# Reshaping a nanobody against a Francisella phage tail assembly protein

The starting design is a nanobody, a single antibody domain, that sits with all three of its CDR loops against a phage tail assembly protein from Francisella. The target sequence may cover just one domain of that protein. Every structure and outcome here comes from prediction, and no binding has been measured.

Target: MNVEKIELRDEVELLDGKKTKTLELREPTRADLAAVHRVAKTDIAREDAMIIRLSGISQESLDNMPICDNNKVVYALEKMGAFDYDPKS

Starting nanobody: QVQLVESGGGLVQAGGSLRLSCAASGFTGGTRDIHWYRQAPGKEREWVAAISWGSGDTHYADSVKGRFTISRDNAKNTVYLQMNSLKPEDTAVYYCNVVHRKIAGGSSEYWGQGTQVTVSA

Computed backbone of the complex, before any changes:
């Protein structure tokens, strides 16, 4: 299973209580997509649910994440193919 | 509300340069693929260049390779098209196009209003 490691500017808290500046995202699966679709109704809530499932980051840390770190998470998700495809690409 | 505003167009002599901007606002979450298209009078709209919001990977039409450079400033939510060595054939309305990609939410396409570029001989 592939893991993307992201070096954050600011520390975050994981759901297990650990704090880290290195966020690890595992490769998303079809089951992950199905689960986030089932449990979340908005695009932002689905994105948050996916990030939490893949990395174990707390919702509070995600809500407070500076934009510069959030952009790194978006890049990792993009690299792993987590977003719906662009028909123009 | 998503808004795309192009700017930087104008009149320039052949061999000159212009930099177009596409200021994109109102996007929440997801990622974006940003494209420049152009349309000359009486012709079909043609693709010019693309950049990925996350990775920054760039792609160019053969007709502009080596002359045009697409870039982004993610902090300003702005994409640029640097156009060098301009030719009269580059005369067109240039459009910014964004494909907004989401997790399990599909994709949405947005177009700006365009900015005129006129290259005189």
């Amino acid at each position: 299973m592939n893991v993307e490691k992201i070096e954050l500017r600011d520390e975050v808290e994981l759901l297990d209580g650990k704090k880290t500046k290195t966020l690890e995202l595992r490769e998303p699966t079809r089951a992950d997509l199905a689960a986030v679709h089932r449990v979340a109704k908005t695009d932002i809530a689905r994105e948050d649910a996916m990030i939490i499932r893949l990395s174990g980051i707390s919702q509070e840390s995600l809500d407070n994440m500076p934009i510069c770190d959030n952009n790194k998470v978006v890049y990792a998700l993009e690299k792993m193919g987590a977003f719906d495809y662009d028909p123009k690409s | 509300q998503v808004q795309l505003v192009e700017s930087g167009g104008g009149l320039v002599q052949a061999g000159g340069s212009l930099r177009l901007s596409c200021a994109a606002s109102g996007f929440t979450g997801g990622t974006r693929d940003i494209h420049w298209y152009r349309q000359a009078p009486g012709k079909e709209r043609e693709w010019v260049a693309a950049i990925s919001w996350g990775s920054g990977d760039t792609h160019y039409a053969d007709s502009v390779k080596g002359r045009f450079t697409i870039s982004r400033d993610n902090a300003k939510n702005t994409v640029y098209l640097q156009m060098n060595s301009l030719k009269p054939e580059d005369t067109a309305v240039y459009y910014c196009n964004v494909v907004h990609r989401k997790i399990a939410g599909g994709s949405s396409e947005y177009w700006g209003q365009g900015t005129q570029v006129t290259v005189s001989a």

Residues are numbered sequentially along each chain, without an antibody numbering scheme. The binder's CDR1 touches the target's Ile44, Glu47 and Glu78, while CDR2 lies by the target helix bearing Tyr75 and Glu78. CDR3 reaches from the target's His37 and Asp43 to the loop running from Phe83 to Lys88.

Each variant is built on the running best, initially the starting design, and its swaps carry forward only if it does better.

## 1. Lys102Asp

Does the Lys102Asp variant show enhanced affinity over the running best?

Prediction: No, greatly diminished. In CDR3, Lys102 forms a salt bridge with the target's Asp43 and a backbone hydrogen bond with its Asp84. With aspartate, the binder finds no reliable placement. Losing lysine's reach and positive charge beside an acidic residue is a plausible cause.

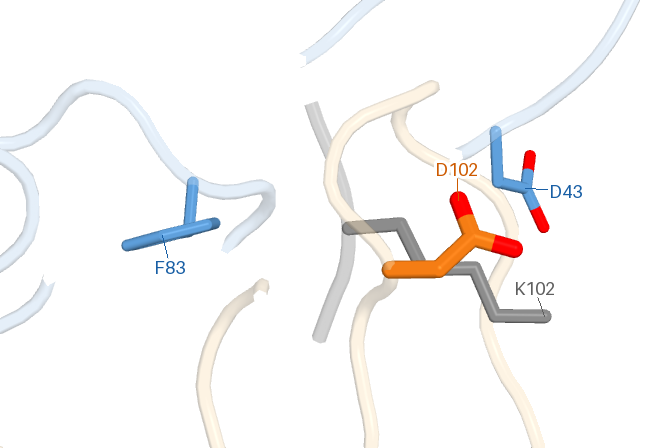
Lys102Asp overlaid on the earlier pose, with the old side chain gray, the new one orange and the target's Asp43 and Phe83 blue. These views use one predicted model apiece and draw its polar contacts as dashes; the text follows the consensus of the predictions, so the two can differ.

## 2. Val99Trp

Is binding better after Val99Trp, or not?

Prediction: Not better; it's worse. Val99 in CDR3 rests against the target's Asp86 and Lys88. Tryptophan meets the target's Pro87 instead, and the binder's Ala104 loses its backbone hydrogen bond to the target's Arg46. The bulky ring probably shifts the loop.

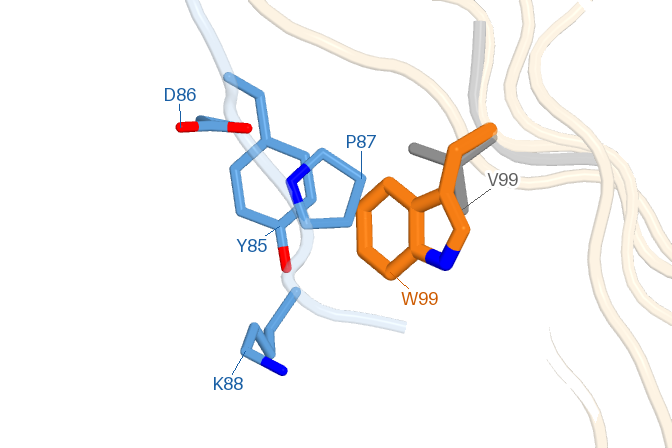
Val99Trp beside the target's Tyr85, Asp86, Pro87 and Lys88.

## 3. Gly29Leu and Gly105Lys

Assuming the Gly29Leu and Gly105Lys variant were built, would it beat the running best at binding the target?

Prediction: Probably not; it would fall far short. Gly29 in CDR1 only grazes the target's Ile44 and Glu47, while the backbone of Gly105 in CDR3 hydrogen-bonds to the target's Asp84. The variant has no dependable docking arrangement. Either site may need glycine's flexibility or small size, but the swaps cannot be judged separately.

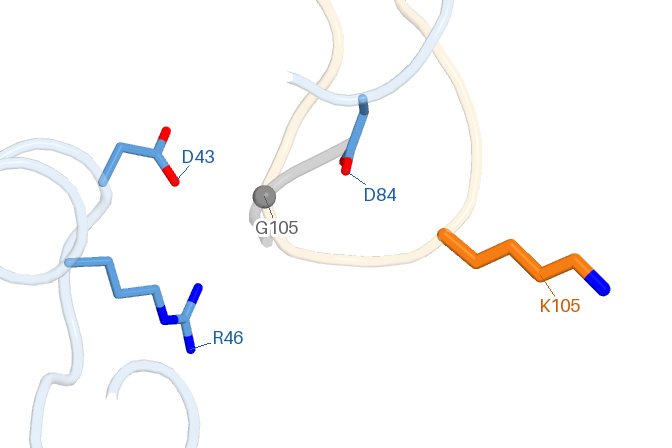
Gly105Lys overlaid on the earlier pose, near the target's Asp43, Arg46 and Asp84.

## 4. His35Asn and Ala104Tyr

Is binding lost with His35Asn and Ala104Tyr?

Prediction: Yes, binding declines sharply. His35 in CDR1 lies against the target's Lys88. Ala104 in CDR3 touches the target's His37 and bonds through its backbone to Arg46. After the swaps, the complex is too uncertain to read. Tyrosine may overfill alanine's space, though losing the histidine could also matter.

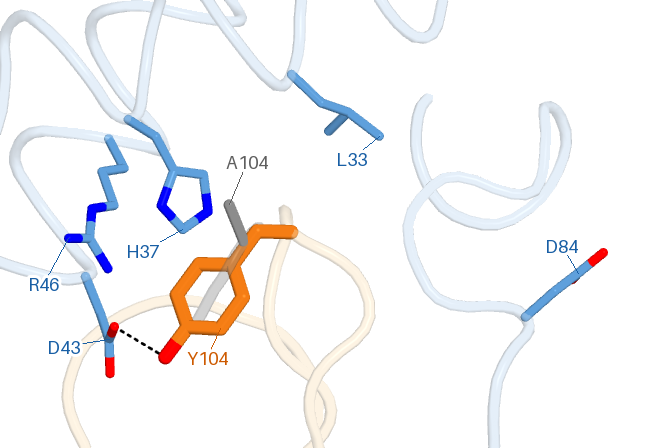
Ala104Tyr among the target's Leu33, His37, Asp43, Arg46 and Asp84.

## 5. Arg101Met and Ile103Asn

Do Arg101Met and Ile103Asn strengthen binding to the target?

Prediction: No, binding gets much weaker. In CDR3, Arg101 forms a salt bridge with the target's Glu78, and Ile103 nestles against the target's Glu47, Met50 and Phe83. No trustworthy pose remains. One swap removes a positive charge near acids and the other puts a polar group in a largely greasy spot, so either could be responsible.

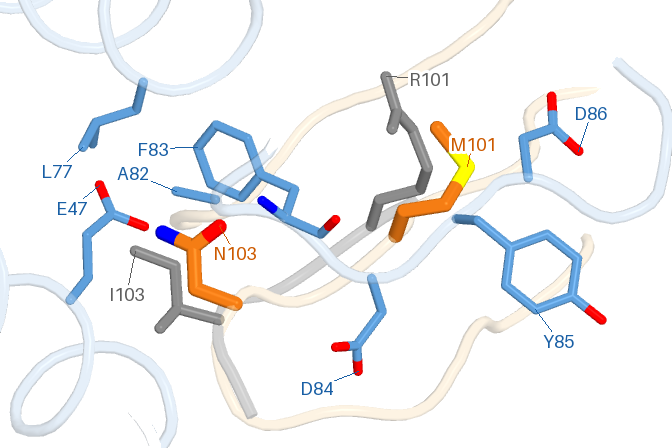
Arg101Met and Ile103Asn overlaid on the earlier pose, near the target's Glu47, Phe83, Asp84 and Asp86.

## 6. Thr31Ser and Gly54Leu

Does the variant with Thr31Ser and Gly54Leu bind more tightly or more loosely than the running best?

Prediction: More loosely. At CDR1 position 31, serine keeps threonine's hydrogen bond to the target's Glu78 but loses the close fit against it. In CDR2, leucine reaches the target's Val74, Tyr75 and Glu78, where glycine made little contact. Meanwhile the binder's Asp33, His35 and Ser55 lose contacts with the target's Asp86, Lys88 and Glu78, respectively. These losses may outweigh the gain, with neither swap singled out.

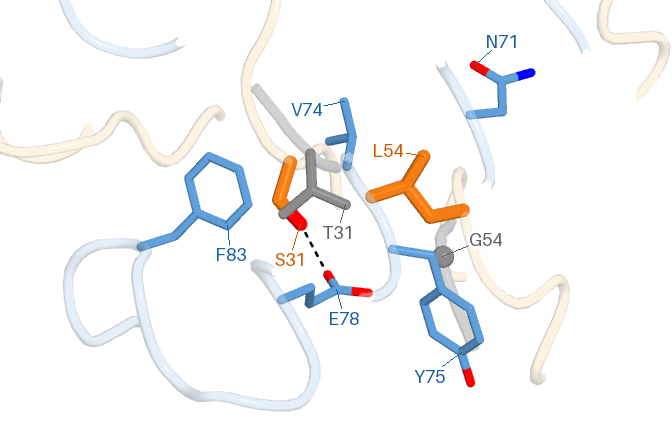
Thr31Ser and Gly54Leu by the target's Val74, Tyr75, Glu78 and Phe83.

## 7. Gly54Tyr and Ser55Val

Does the variant with Gly54Tyr and Ser55Val show enhanced affinity over the running best?

Prediction: Yes, enhanced. Where glycine offered almost nothing, Tyr54 spreads over the target's Asn71, Val74, Tyr75 and Glu78, adding a backbone hydrogen bond to Glu78. Val55 keeps serine's contact with Tyr75 and backbone bond to Glu78, and also leans on the target's Glu78 and Lys79. Together they seem to cover this helix more fully, and both carry forward.

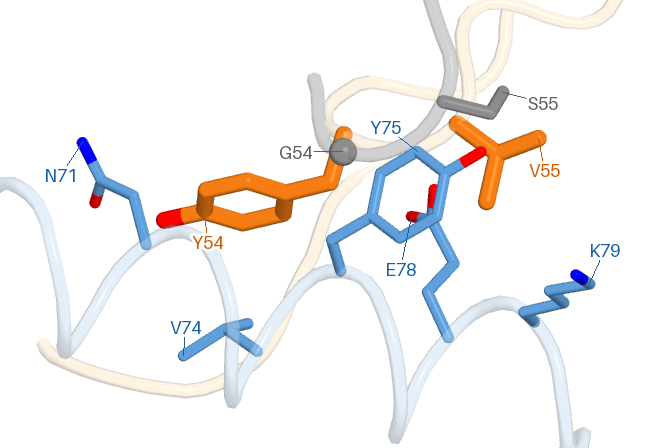
Gly54Tyr and Ser55Val against the target's Asn71, Val74, Tyr75, Glu78 and Lys79.

## 8. Ser52Asp

Is binding better after Ser52Asp, or not?

Prediction: It's worse. Ser52 in CDR2 just brushes the target's Glu78. Aspartate puts a negative charge close to that glutamate, so repulsion is the likely cost.

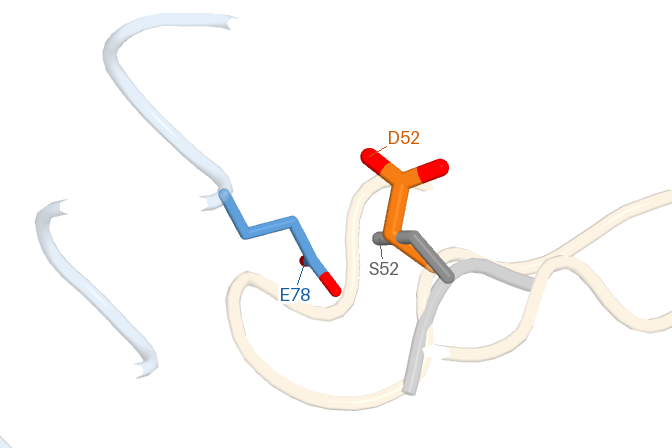
Ser52Asp next to the target's Glu78.

## 9. Tyr54Leu

If the Tyr54Leu variant were built, would it beat the running best?

Prediction: Probably not; it would trail by a wide margin. Of tyrosine's partners on the target helix, leucine retains only Val74. The binder's Val55 also loses its backbone bond to the target's Glu78 and its contact with Lys79. The broad aromatic ring appears to seat CDR2 in a way that a smaller hydrophobic group cannot.

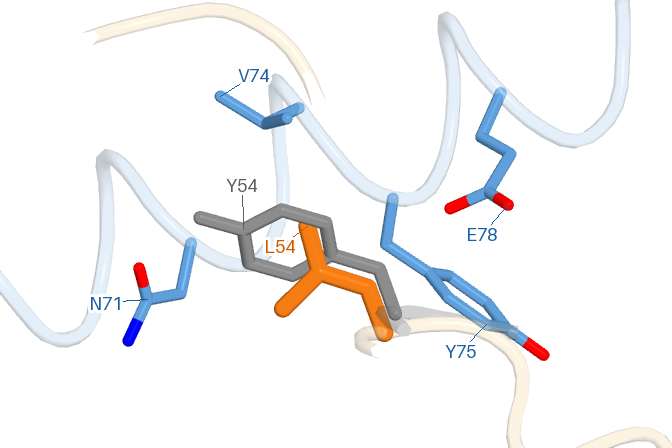
Tyr54Leu beside the target's Asn71, Val74, Tyr75 and Glu78.

## 10. Ser52Asn and Gly106His

Is binding lost with Ser52Asn and Gly106His?

Prediction: Yes, binding declines. Asn52, like serine, hardly meets the target's Glu78. In CDR3, His106 gives up glycine's backbone hydrogen bond to the target's Asp84, although the binder's Ser107 gains a bond to it. The binder's Val55 also slips off the target's Lys79. The lost backbone bond may matter, but neither swap is tested alone.

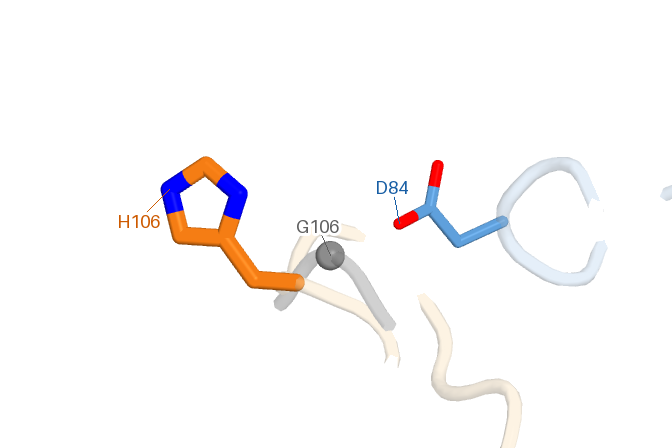
Gly106His near the target's Asp84.

## 11. His35Ile and Arg101Ile

Do His35Ile and Arg101Ile strengthen binding to the target?

Prediction: No, binding gets far weaker. In the running best, His35 hydrogen-bonds to the target's Asp86 and touches Lys88. Arg101 lies along the target's Phe83, Asp84 and Asp86, bonding to the Asp84 backbone. The variant cannot be placed with confidence. Isoleucine side chains form no hydrogen bonds, so either probably suits this acidic loop poorly.

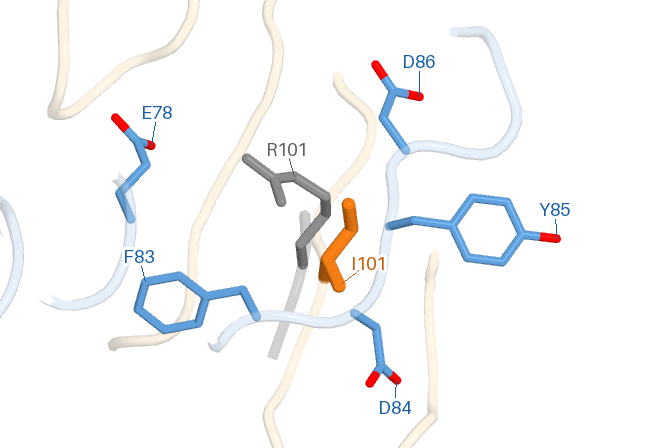
Arg101Ile overlaid on the earlier pose, by the target's Glu78, Phe83, Asp84 and Asp86.

## 12. Lys102Asn

Does the Lys102Asn variant bind more tightly or more loosely than the running best?

Prediction: Much more loosely. Replacing the lysine that pairs with the target's Asp43 again leaves the pose unresolved. Asparagine is neutral, so repulsion alone cannot explain both results here. Lysine's length, charge or both seem to count.

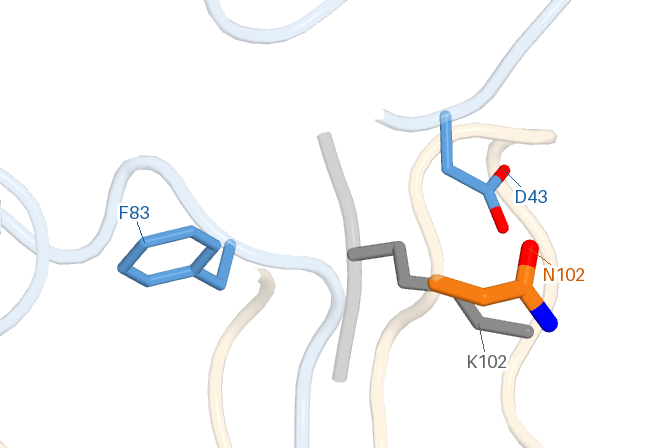
Lys102Asn overlaid on the earlier pose, near the target's Asp43 and Phe83.

## 13. Thr31Trp

Does the Thr31Trp variant show enhanced affinity over the running best?

Prediction: No, strongly diminished. Tryptophan keeps contact with the target's Glu78 and Phe83 and reaches Val74 and Tyr75, but lacks threonine's hydrogen bond to Glu78. The binder's Tyr54 loses touch with the target's Tyr75, and its Asp33 and His35 lose contacts with the target's Asp86. The ring probably crowds out useful neighbors.

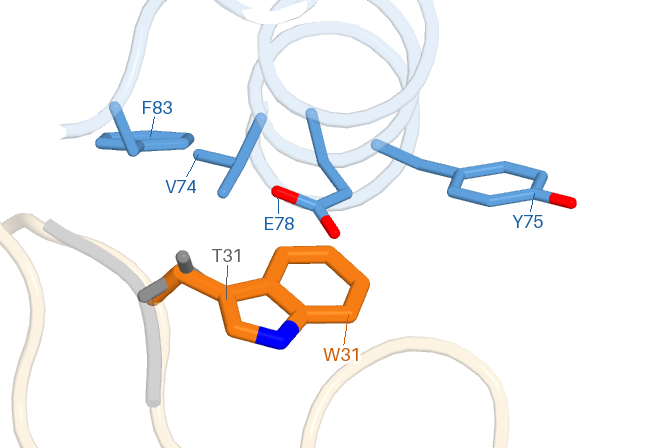
Thr31Trp among the target's Val74, Tyr75, Glu78 and Phe83.

## 14. Gly30Pro

Is binding better after Gly30Pro, or not?

Prediction: No, it's far worse. Gly30 in CDR1 makes a backbone hydrogen bond to the target's Glu47, and with proline no credible pose emerges. Proline lacks a backbone NH and restricts the chain's shape, either of which could break that attachment.

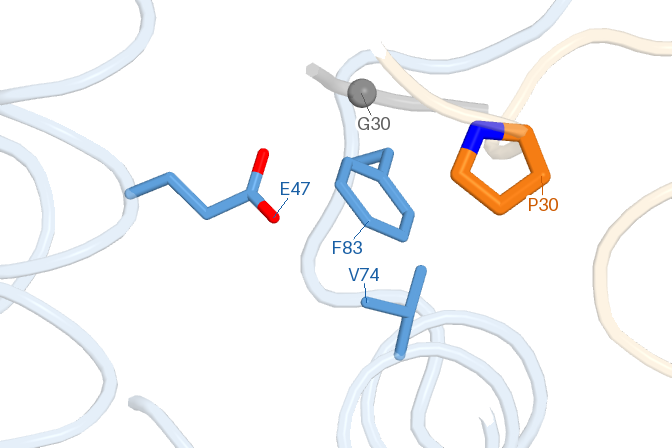
Gly30Pro overlaid on the earlier pose, near the target's Glu47, Val74 and Phe83.

## 15. Gly56Pro

Assuming the Gly56Pro variant were built, would it beat the running best?

Prediction: Probably not; it would fall short. Gly56 in CDR2 skims the target's Glu78, and proline only skims its Tyr75. These faint contacts don't explain the decline, though proline might strain the loop.

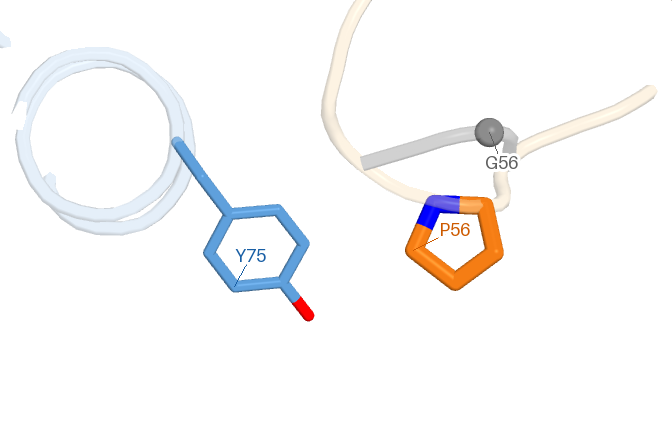
Gly56Pro near the target's Tyr75.

## 16. Asn97Asp

Is binding lost with Asn97Asp?

Prediction: No, it improves. At the base of CDR3, Asn97 rests against the target's Lys88. Aspartate, similar in shape but negatively charged, turns this into a salt bridge. That apparently outweighs the binder's Val99 losing contact with the same lysine, and the swap carries forward.

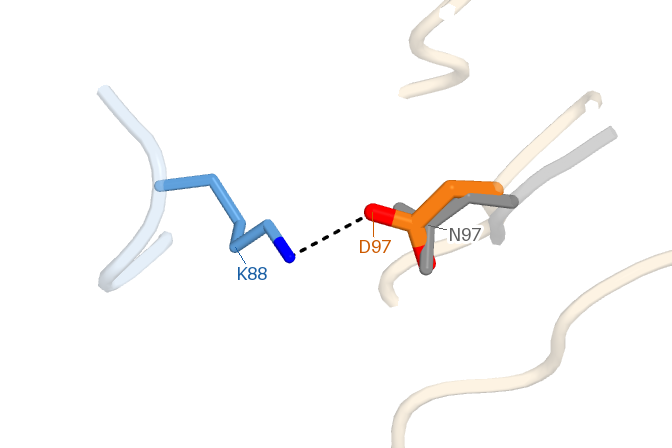
Asn97Asp beside the target's Lys88.

## 17. Ser107Leu

Does Ser107Leu strengthen binding to the target?

Prediction: Yes, it strengthens binding. In CDR3, serine's hydrogen bond to the target's Tyr85 backbone gives way to leucine lying against Asp84 and Tyr85. The binder's Ile103 gains a backbone bond to the target's Arg46. The binder's Lys102 still touches the target's Asp43 but loses the salt bridge, which suggests that this bridge is dispensable here. Added nonpolar contact probably helps, and the swap is kept.

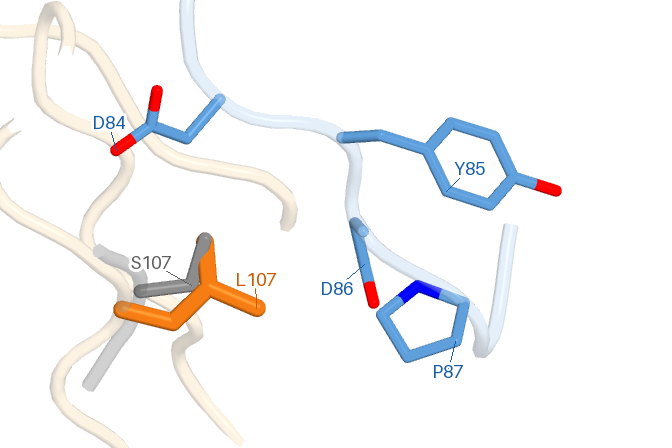
Ser107Leu along the target's Asp84, Tyr85, Asp86 and Pro87.

## 18. Ala104Asn

Does the Ala104Asn variant bind more tightly or more loosely than the running best?

Prediction: Far more loosely. Ala104 touches the target's His37, and its backbone now bonds to both Arg46 and Asp84 of the target. With asparagine, the binder's placement becomes uncertain. As the tyrosine variant also hints, there may be room only for a very small side chain.

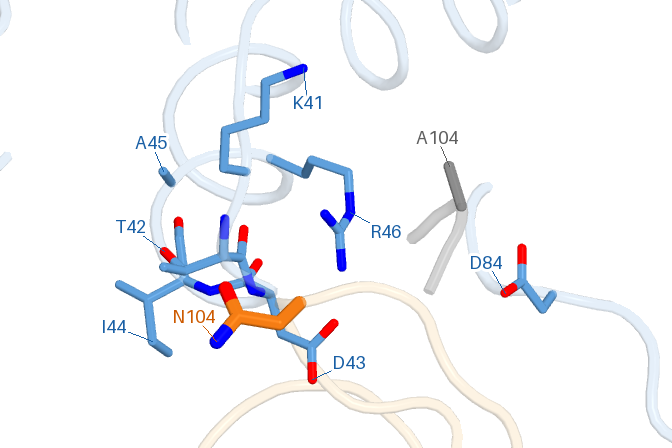
Ala104Asn overlaid on the earlier pose, near the target's Asp43, Arg46 and Asp84.

## 19. Val55Ser

Does the Val55Ser variant show enhanced affinity over the running best?

Prediction: No, sharply diminished. Serine keeps the contact with the target's Tyr75 and the backbone bond to Glu78, and adds a side-chain bond to that glutamate. However, valine's snug fit against the target's Glu78 and Lys79 disappears, as does a bond from the binder's Ser52 to Glu78. Valine's nonpolar bulk seems to matter in its own right, even with Tyr54 present.

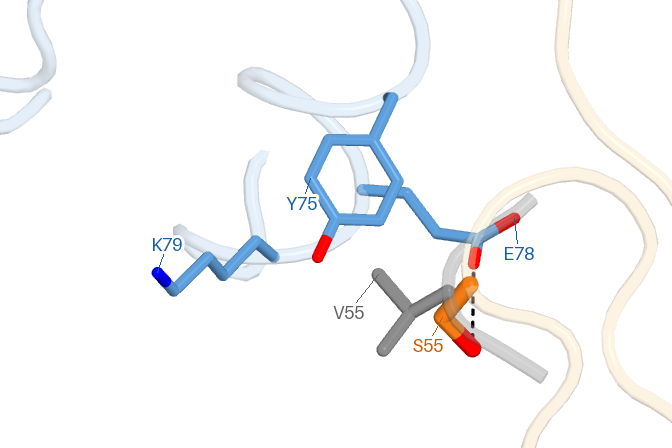
Val55Ser beside the target's Tyr75, Glu78 and Lys79.

## The overall best design

The best design combines Gly54Tyr, Ser55Val, Asn97Asp and Ser107Leu. It is predicted to bind far better than the starting design, and its interface is modelled with confidence.

Final nanobody: QVQLVESGGGLVQAGGSLRLSCAASGFTGGTRDIHWYRQAPGKEREWVAAISWYVGDTHYADSVKGRFTISRDNAKNTVYLQMNSLKPEDTAVYYCDVVHRKIAGGLSEYWGQGTQVTVSA

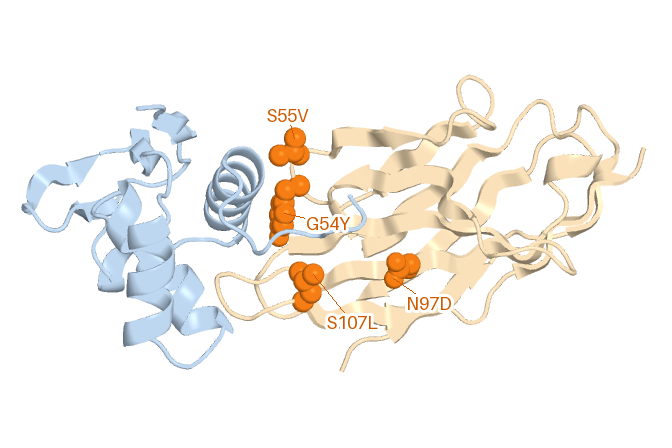
The whole final complex, with the target pale blue, the binder pale orange and the side chains changed from the start as orange spheres.

## What this target wants from a binder

Along the target helix from Asn71 to Lys79, the predictions favor a broad aromatic ring at binder position 54 and a compact hydrophobic residue at 55. Small hydroxyl-bearing residues, the binder's Thr31 and Ser52, hydrogen-bond to the target's Glu78. Against the target's loop, they favor an acid at binder position 97 for Lys88, and leucine at 107 for Tyr85.

They also favor preserving the middle of CDR3: long, positive Lys102, small Ala104 and the backbone bonds to the target's Arg46 and Asp84. The binder's His35, Arg101, Ile103, Gly105 and Gly106 look worth keeping too, although each is changed only alongside another residue.

They disfavor tryptophan at binder positions 31 and 99, proline at 30 and 56, an acid at 52, short polar residues at 102 and larger side chains at 104. Added bulk appears to pay where it covers free target surface while leaving neighboring contacts largely intact.